Antibody Fv variants against a lipocalin-like domain-containing protein from Bacteroidota

Target sequence: MNIKTLLLIGLLVTAFACHTDDDMLSDLEGTYVGIFEREGITSQVELDFDNGTYIGESDTDRFPAICHGTYNIANNSLHFENLCYWTADFDWTLILYNNWTFTLEDNVLILTNSIGDTYTLTKQ

Starting Fv, numbered sequentially along each chain: VH: QVQLQQSGPRLVRPSQTLSLTCAISGDSVSSSNSRWSWIRQSPSRGLEWLGRTNYLSQWRNYYAVSVKSRITVNPDTSRNQFTLQLNSVTPEDTALYYCARIGRENRISHYFDYWGQGTLVTVSS VL: QSALTQPASVSGSPGQSITISCTGTSSDVSYLAFLSWYQQHPDKAPKVLLYDVSKRASGVSSRFSGSKSGNTASLTISGLQAEDQADYHCSSWVYSSSYVFGGGTKLTVL

Predicted complex (target, then binder):
């Protein structure tokens, strides 16, 4: 395989990956309703994604802790920056921040973090 | 044009339940992402948010800590309205009561874009 | 004491600009990202002017503008007019799914 053939294959892969991320960002936008779950305990949540910002609420105070912040997509993950101030009187691993793997199929968004928490949300 | 029209008694005796109604026109109480609030105003405390009922595929209620043990906000889809019930009232509950819509358009928002005309409720024996 | 602090009163002359401040006094209102402003004339319900700090509600004059710096939000009214004489309230959502209001500011147009 010559150098020109390898460069062409590399360019096609790069272009396809960039285009896929833009499509996923657009598909993500909207208002979602569903369930947060940690170790079998659930709460109902609302979560809205709009142009790099998110806002959300839970029916159970700080389970999870969502409030608001920014998001982006990288490497098939959603990265959240939580911009709210949180007091020290609860488990901060419940805050929506940092990296979550995700799937979005048929308007169902599933977020999973490294400790096994999940959001299962339906786009409205 | 969205309009909120309030009704309810203006005099309530201590220990009784304060009940107010907010009728909605130009919108539906069960519209997607709809959020409906009660707010009161008094000289001593200014504007004070009391609670809301939200509809997003199902109903959820949120209440201010100061009244959480005594308050209920209920939607009534058949009459396109929502209500406030505040139990065990005292003279400190004397205030001008407003209903208000939280602004929306397929997004969670945190401001009050339409207000009812206000109902002055006096709690006195 | 309110979690949002406003001056009790401000005054200005027709044609001038005035600024009304709203300061978050607790950790849960210090960002003020969801800060809104309301105008209330005597015997009337409040009317929203601004939301999300600086976004004008539909039909609100461009004479009303909003900003924030640190834990203080500001409402600026330019080209002051007699009908701007009213009470002005700030409000913010807080992380406990509640809303707080400032104590209000009475604007007098002299």
């Amino acid at each position: 395989m010559n150098i020109k053939t390898l460069l062409l294959i590399g360019l096609l892969v790069t272009a396809f990956a960039c285009h896929t991320d833009d499509d996923m960002l657009s598909d993500l936008e909207g208002t979602y309703v569903g369930i947060f779950e940690r170790e079998g305990i659930t709460s109902q949540v609302e979560l809205d994604f709009d142009n790099g910002t998110y806002i959300g609420e839970s029916d159970t105070d700080r389970f999870p802790a969502i409030c608001h912040g920014t998001y982006n997509i990288a490497n098939n993950s959603l990265h959240f920056e939580n911009l709210c101030y949180w007091t020290a009187d609860f488990d901060w691993t419940l805050i929506l921040y940092n990296n979550w793997t995700f799937t979005l199929e048929d308007n169902v968004l599933i977020l999973t973090n490294s400790i096994g928490d999940t959001y299962t949300l339906t786009k409205q | 044009q969205v309009q909120l029209q309030q009704s309810g008694p203006r005099l309530v005796r201590p220990s009784q339940t304060l009940s107010l109604t907010c009728a909605i026109s130009g919108d539906s109480v069960s519209s997607s992402n709809s959020r409906w609030s009660w707010i009161r105003q008094s000289p001593s405390r200014g504007l004070e948010w009391l609670g809301r009922t939200n509809y997003l595929s199902q109903w959820r209620n949120y209440y201010a800590v100061s009244v959480k043990s005594r308050i209920t906000v209920n939607p009534d889809t058949s009459r396109n309205q929502f209500t406030l019930q505040l139990n065990s009232v005292t003279p400190e509950d004397t205030a001008l009561y407003y209903c208000a819509r939280i602004g929306r358009e397929n997004r969670i928002s945190h401001y009050f874009d339409y207000w009812g005309q206000g109902t002055l409720v006096t709690v006195s024996s | 004491q309110s979690a949002l602090t406003q001056p009790a009163s401000v005054s200005g002359s027709p044609g001038q600009s005035i600024t009304i401040s709203c300061t978050g006094t607790s950790s849960d209102v210090s960002y003020l990202a969801f800060l809104s402003w309301y105008q209330q004339h005597p015997d009337k319900a409040p009317k929203v002017l601004l939301y999300d700090v600086s976004k004008r509600a539909s039909g609100v004059s461009s004479r009303f503008s909003g900003s924030k710096s640190g834990n203080t939000a500001s409402l600026t009214i330019s080209g002051l007019q007699a009908e701007d004489q009213a009470d002005y309230h700030c409000s913010s959502w807080v992380y406990s799914s509640s809303y707080v209001f400032g104590g209000g500011t009475k604007l007098t147009v002299l």

All structures and effects on binding were computed rather than measured, with each verdict resting on how a structure prediction model rated the interface.

1. Heavy-chain N106Q scored about level with the parent, the starting design, and was not kept. The CDR-H3 asparagine had only grazed target D48, so there was probably little to lose. The longer glutamine could not be placed reliably.

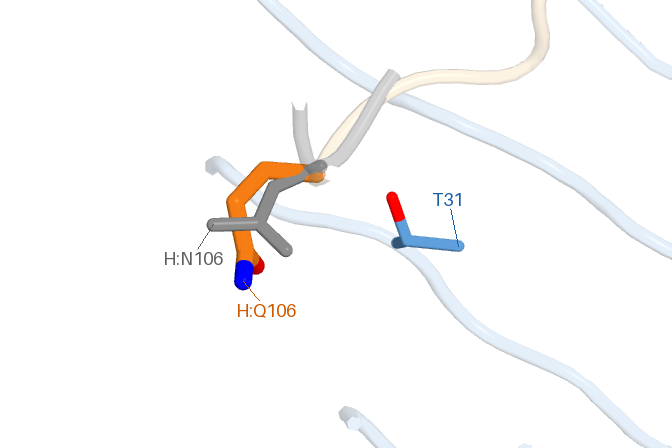
Heavy-chain N106Q is shown with target T31, with the old side chain gray, the new one orange and target residues blue. The close-ups each come from a single predicted structure, whose polar contacts are dashed; the text follows the consensus of the predictions, so the two can differ.

2. Heavy-chain R60K was predicted to be tolerated, and the parent stayed. In CDR-H2, the arginine had rested against target E46 and formed a salt bridge with it. Lysine preserved the positive charge, but its position was too uncertain to tell whether the pairing survived.

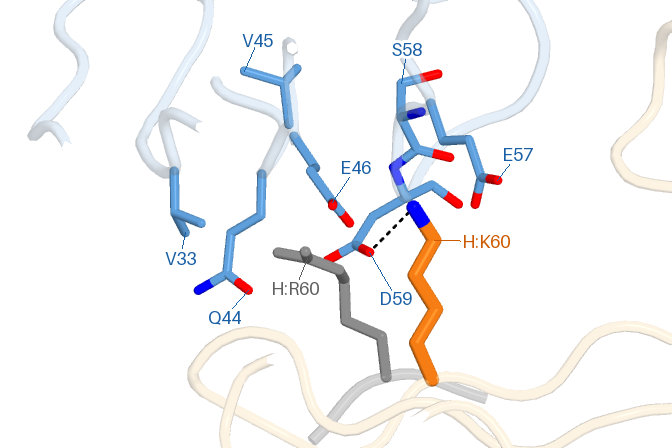
Heavy-chain R60K is shown with target residues including V33, Q44, E46 and E57.

3. Heavy-chain R107E scored below the parent and was dropped. This CDR-H3 arginine had formed salt bridges with target D48 and D50. The glutamate had no dependable modelled position, but repulsion from those carboxylates was a reasonable explanation.

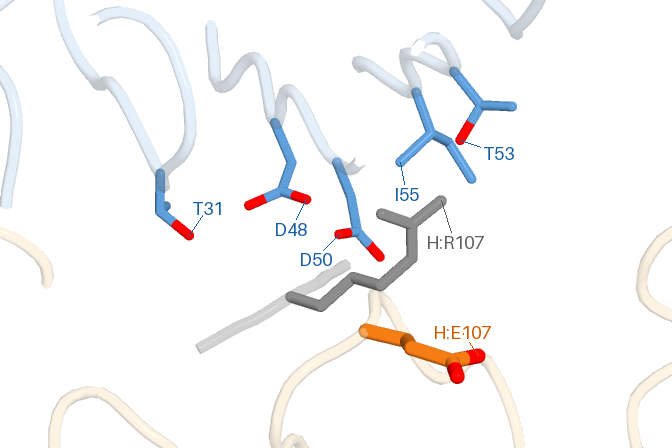
Heavy-chain R107E is shown with target T31, D48, D50, T53 and I55.

4. Heavy-chain N106D with light-chain Y31A made no appreciable difference to the score, and neither was retained. The aspartate lost the faint contact with target D48, while the alanine gave up the CDR-L1 tyrosine's packing against target L83 and Y85. Elsewhere, heavy-chain R35 gained a salt bridge to target E57, and heavy-chain R107 a hydrogen bond to the backbone of target F49. Either the tyrosine mattered little or these additions offset its removal.

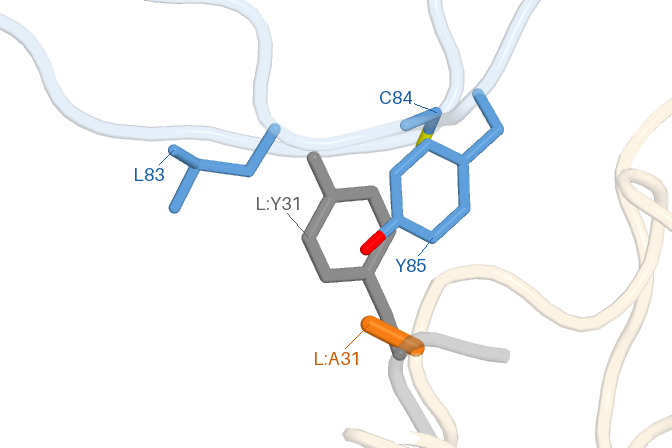
Light-chain Y31A is shown with target L83, C84 and Y85.

5. Heavy-chain R35F and R60F together underperformed in silico, leaving the parent in place. Both arginines, in CDR-H1 and CDR-H2 respectively, had paired with target E46. Neither phenylalanine was placed with confidence, and an uncharged ring cannot supply a salt bridge. Stripping positive charge from around this acid probably hurt, though the trial did not separate the mutations.

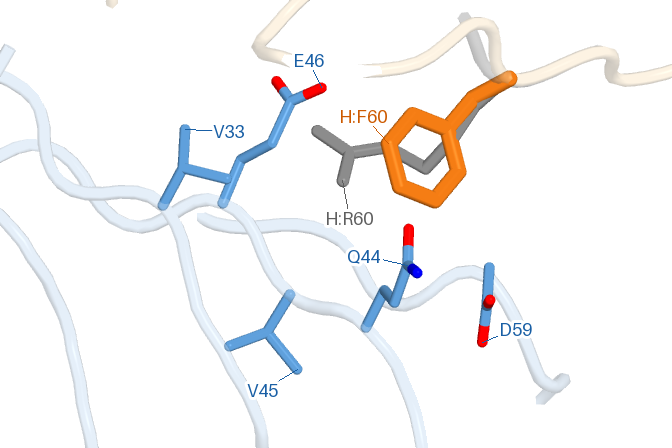
Heavy-chain R60F is shown with target residues including V33, Q44 and E46, with the variant overlaid on the parent's pose.

6. Combining heavy-chain L56E with light-chain A33Y gave a predicted loss, and both were discarded. The CDR-H2 leucine had lain against target V33, E46 and Q124, whereas the CDR-L1 alanine only brushed target H68. The geometry of both replacements was uncertain. An acid beside target E46 could have been responsible, as could the tyrosine's bulk.

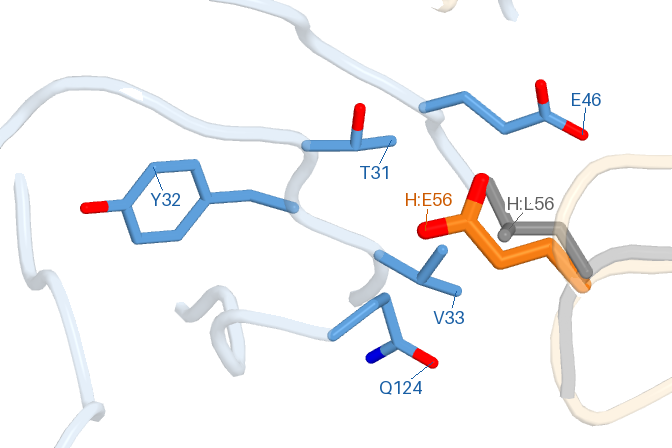
Heavy-chain L56E is shown with target residues including V33, E46 and Q124, with the variant overlaid on the parent's pose.

7. Heavy-chain H110R with light-chain Y31M outperformed the parent in silico and replaced it. The CDR-H3 histidine had scarcely reached target I55 and E57, but arginine packed against I55 and formed salt bridges with target D48 and E57. The methionine made no lasting contact, giving up target L83 and Y85. Heavy-chain R52 and N54 also engaged target E46, and heavy-chain R60 met target V33, while heavy-chain L56 left target Q124. A long, positive side chain reaching into an acidic patch was the likeliest source of the gain, although H110R was never tested alone.

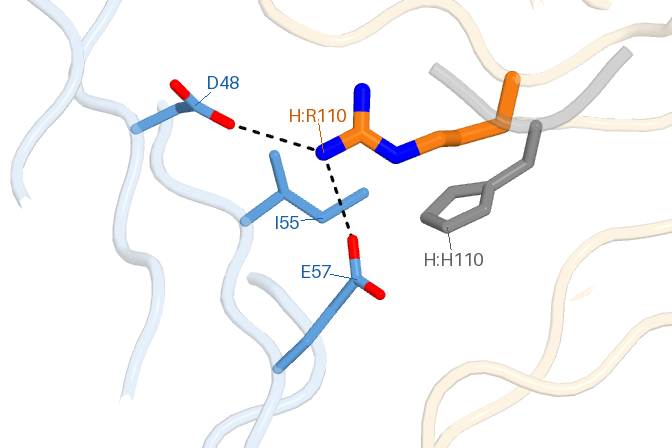
Heavy-chain H110R is shown with target D48, I55 and E57.

8. Heavy-chain R107A and I108M scored on a par with the new parent and were not adopted. The arginine had made salt bridges to target E29 and D50, a hydrogen bond to the F49 backbone, and packing contacts with G30 and D48. Alanine kept only the D48 packing. Next door, methionine spread across target D48, D50, T53, Y54 and I55, where isoleucine had covered just I55. Light-chain S27 lost contact with target Y85. Broader packing may have compensated for the missing salt bridges, and removing the charge seemed less costly than reversing it in trial 3.

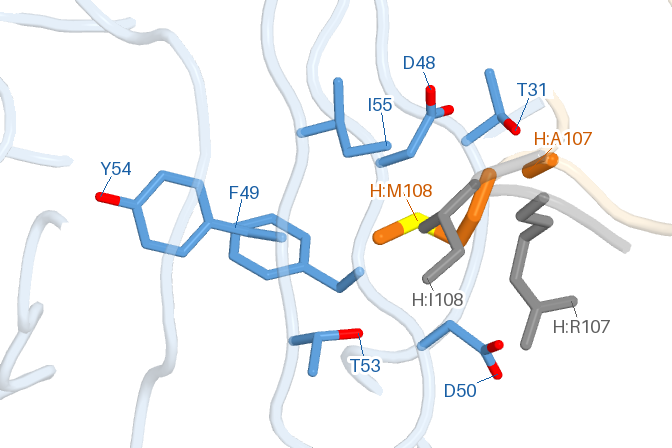
Heavy-chain R107A and I108M are shown with target residues including D48, D50, T53 and I55.

9. Heavy-chain L56E with light-chain W93L was predicted to be damaging, so the parent stood. The glutamate still touched target V33, but lost the leucine's packing against target T31 and E46 and put a negative charge near the latter. In CDR-L3, tryptophan had spanned target I55, E57 and C67, while the smaller leucine reached only I55. Light-chain S30 picked up target C84. Repulsion and reduced packing were both plausible causes, with repulsion also fitting trial 6.

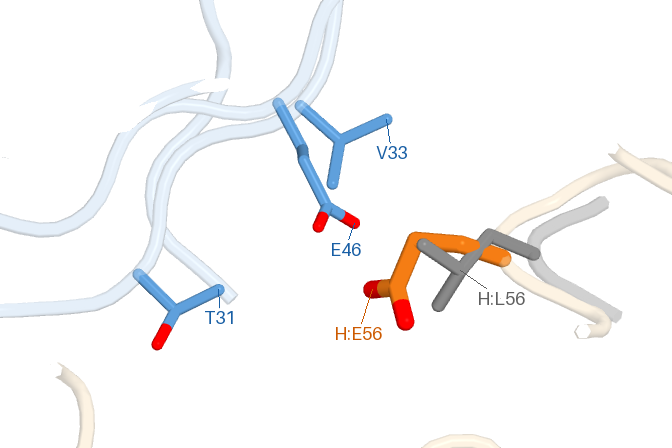
Heavy-chain L56E is shown with target T31, V33 and E46, with the parent overlaid on the variant's pose.

10. Light-chain Y95Q was neutral by the score and was not carried forward. The CDR-L3 tyrosine had sat against target R62, C67 and W86. Glutamine held on to C67 and W86 and added a hydrogen bond to the backbone of target Y85, while heavy-chain R52, N54 and Y62 lost their polar contacts with target E46. The aromatic ring appeared replaceable.

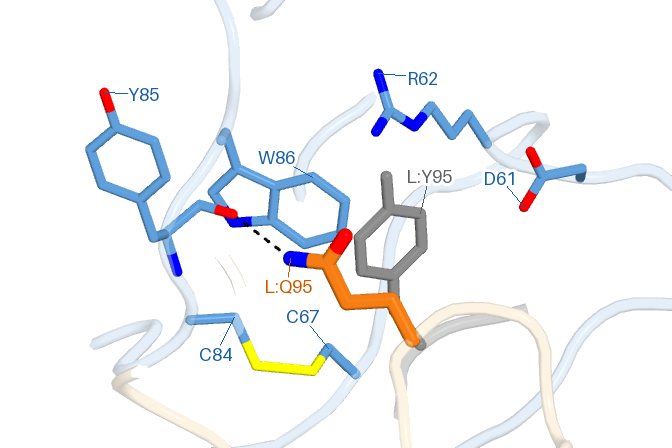
Light-chain Y95Q is shown with target residues including R62, C67, Y85 and W86.

11. Heavy-chain R60L brought a predicted gain and became part of the parent. By this stage the arginine had no salt bridge to target E46, instead packing against it and V33 and hydrogen bonding to target Q44. Leucine packed against V33, Q44 and E46, and heavy-chain L56 regained target Q124. The site apparently suited a compact hydrophobic side chain and did not need a charge. That pointed to R35F, or to phenylalanine's shape at heavy-chain position 60, as the problem in trial 5.

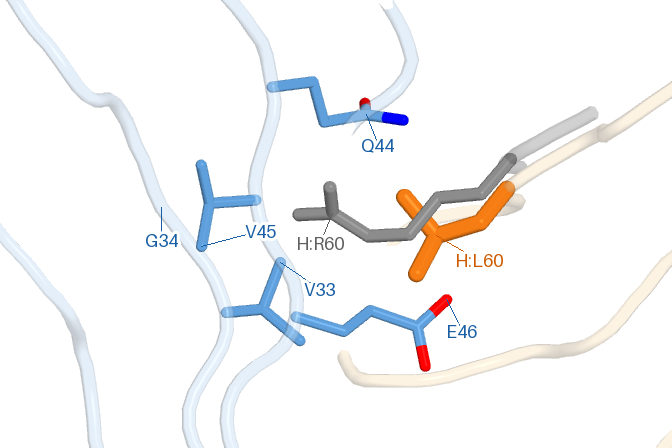
Heavy-chain R60L is shown with target residues including V33, Q44 and E46.

12. With heavy-chain G103N and I108L, the design scored above the parent, and both CDR-H3 mutations were kept. Neither glycine nor asparagine contacted the target consistently, and leucine covered target D50, T53 and I55 just as isoleucine had in this parent. The local contacts therefore did not explain the result. A subtle change in loop shape was possible, since heavy-chain framework K68 gained a hydrogen bond to the backbone of target D59 and light-chain Y95 reached target F90.

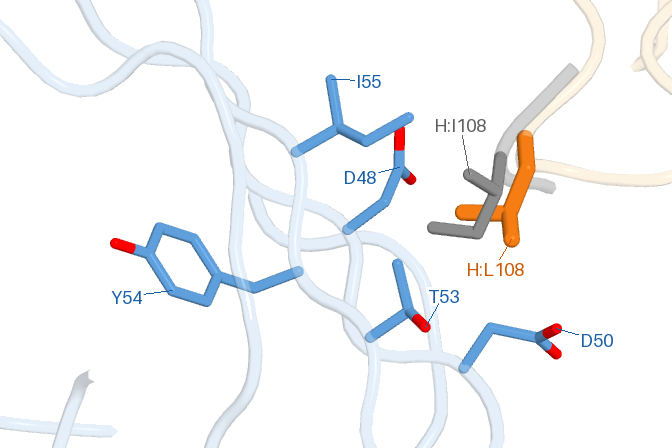
Heavy-chain I108L is shown with target residues including D50, T53 and I55.

13. Heavy-chain Q58V plus R104Y was inferior by the score and was set aside. The CDR-H2 glutamine had packed against target V33 and hydrogen bonded to target Q44, both of which valine merely skimmed. In CDR-H3, tyrosine traded the arginine's hydrogen bond to target T31 and salt bridge to D48 for a hydrogen bond to target E57. Heavy-chain R35 also lost its bridges to target D48 and E57. A thinner polar network probably explained the drop, with neither mutation isolated.

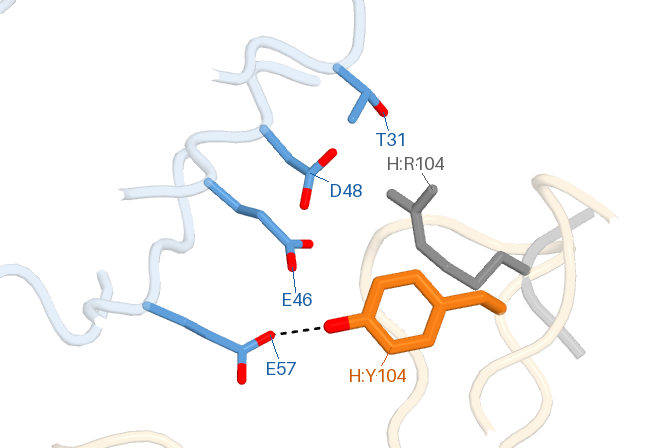
Heavy-chain R104Y is shown with target T31, E46, D48 and E57.

14. Heavy-chain R35F with light-chain D28E scored below the parent and was not kept. The arginine had bridged target E46, D48 and E57, whereas phenylalanine made only glancing contact with E46. The CDR-L1 mutation removed marginal contacts with target C84 and Y85, and light-chain Y95 lost target F90. As in trial 5, the missing arginine was a likely cause, though R35F was never tried alone.

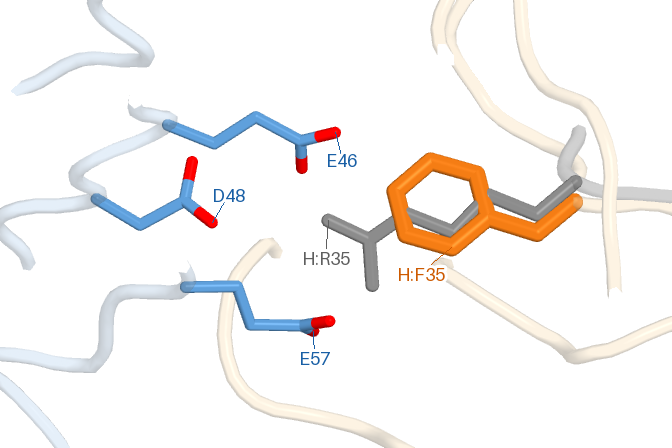
Heavy-chain R35F is shown with target E46, D48 and E57.

The best design came from trial 12 and scored far above the start. It carried heavy-chain R60L, G103N, I108L and H110R, plus light-chain Y31M, and its interface was predicted with confidence.

Its sequence: VH: QVQLQQSGPRLVRPSQTLSLTCAISGDSVSSSNSRWSWIRQSPSRGLEWLGRTNYLSQWLNYYAVSVKSRITVNPDTSRNQFTLQLNSVTPEDTALYYCARINRENRLSRYFDYWGQGTLVTVSS VL: QSALTQPASVSGSPGQSITISCTGTSSDVSMLAFLSWYQQHPDKAPKVLLYDVSKRASGVSSRFSGSKSGNTASLTISGLQAEDQADYHCSSWVYSSSYVFGGGTKLTVL

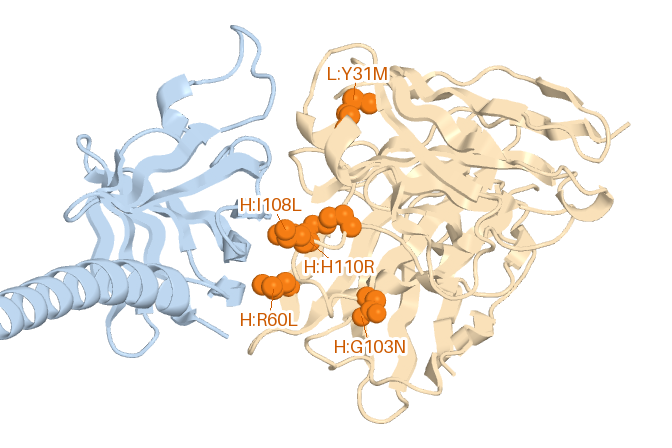
The whole final complex is shown with the target pale blue, the binder pale orange and side chains that differ from the start as orange spheres.

Overall, the predictions favored arginines facing the target's acidic strand residues E46, D48, D50 and E57, supplied by heavy-chain positions 35, 52, 104, 107 and 110. Of these, R107 could be given up when I108M came with it. Around that charged core they favored hydrophobic packing, with heavy-chain L56 and L60 over target V33, heavy-chain L108 over target T53 and I55, and light-chain F34 and W93 against target I55. Heavy-chain Q58 added a hydrogen bond to target Q44, while heavy-chain position 106 and light-chain positions 31 and 95 were more forgiving. The changes to avoid, judged mostly from paired mutations, were acids at heavy-chain 56 or 107, aromatics replacing heavy-chain R35 or R104, and smaller side chains at heavy-chain 58 or light-chain 93.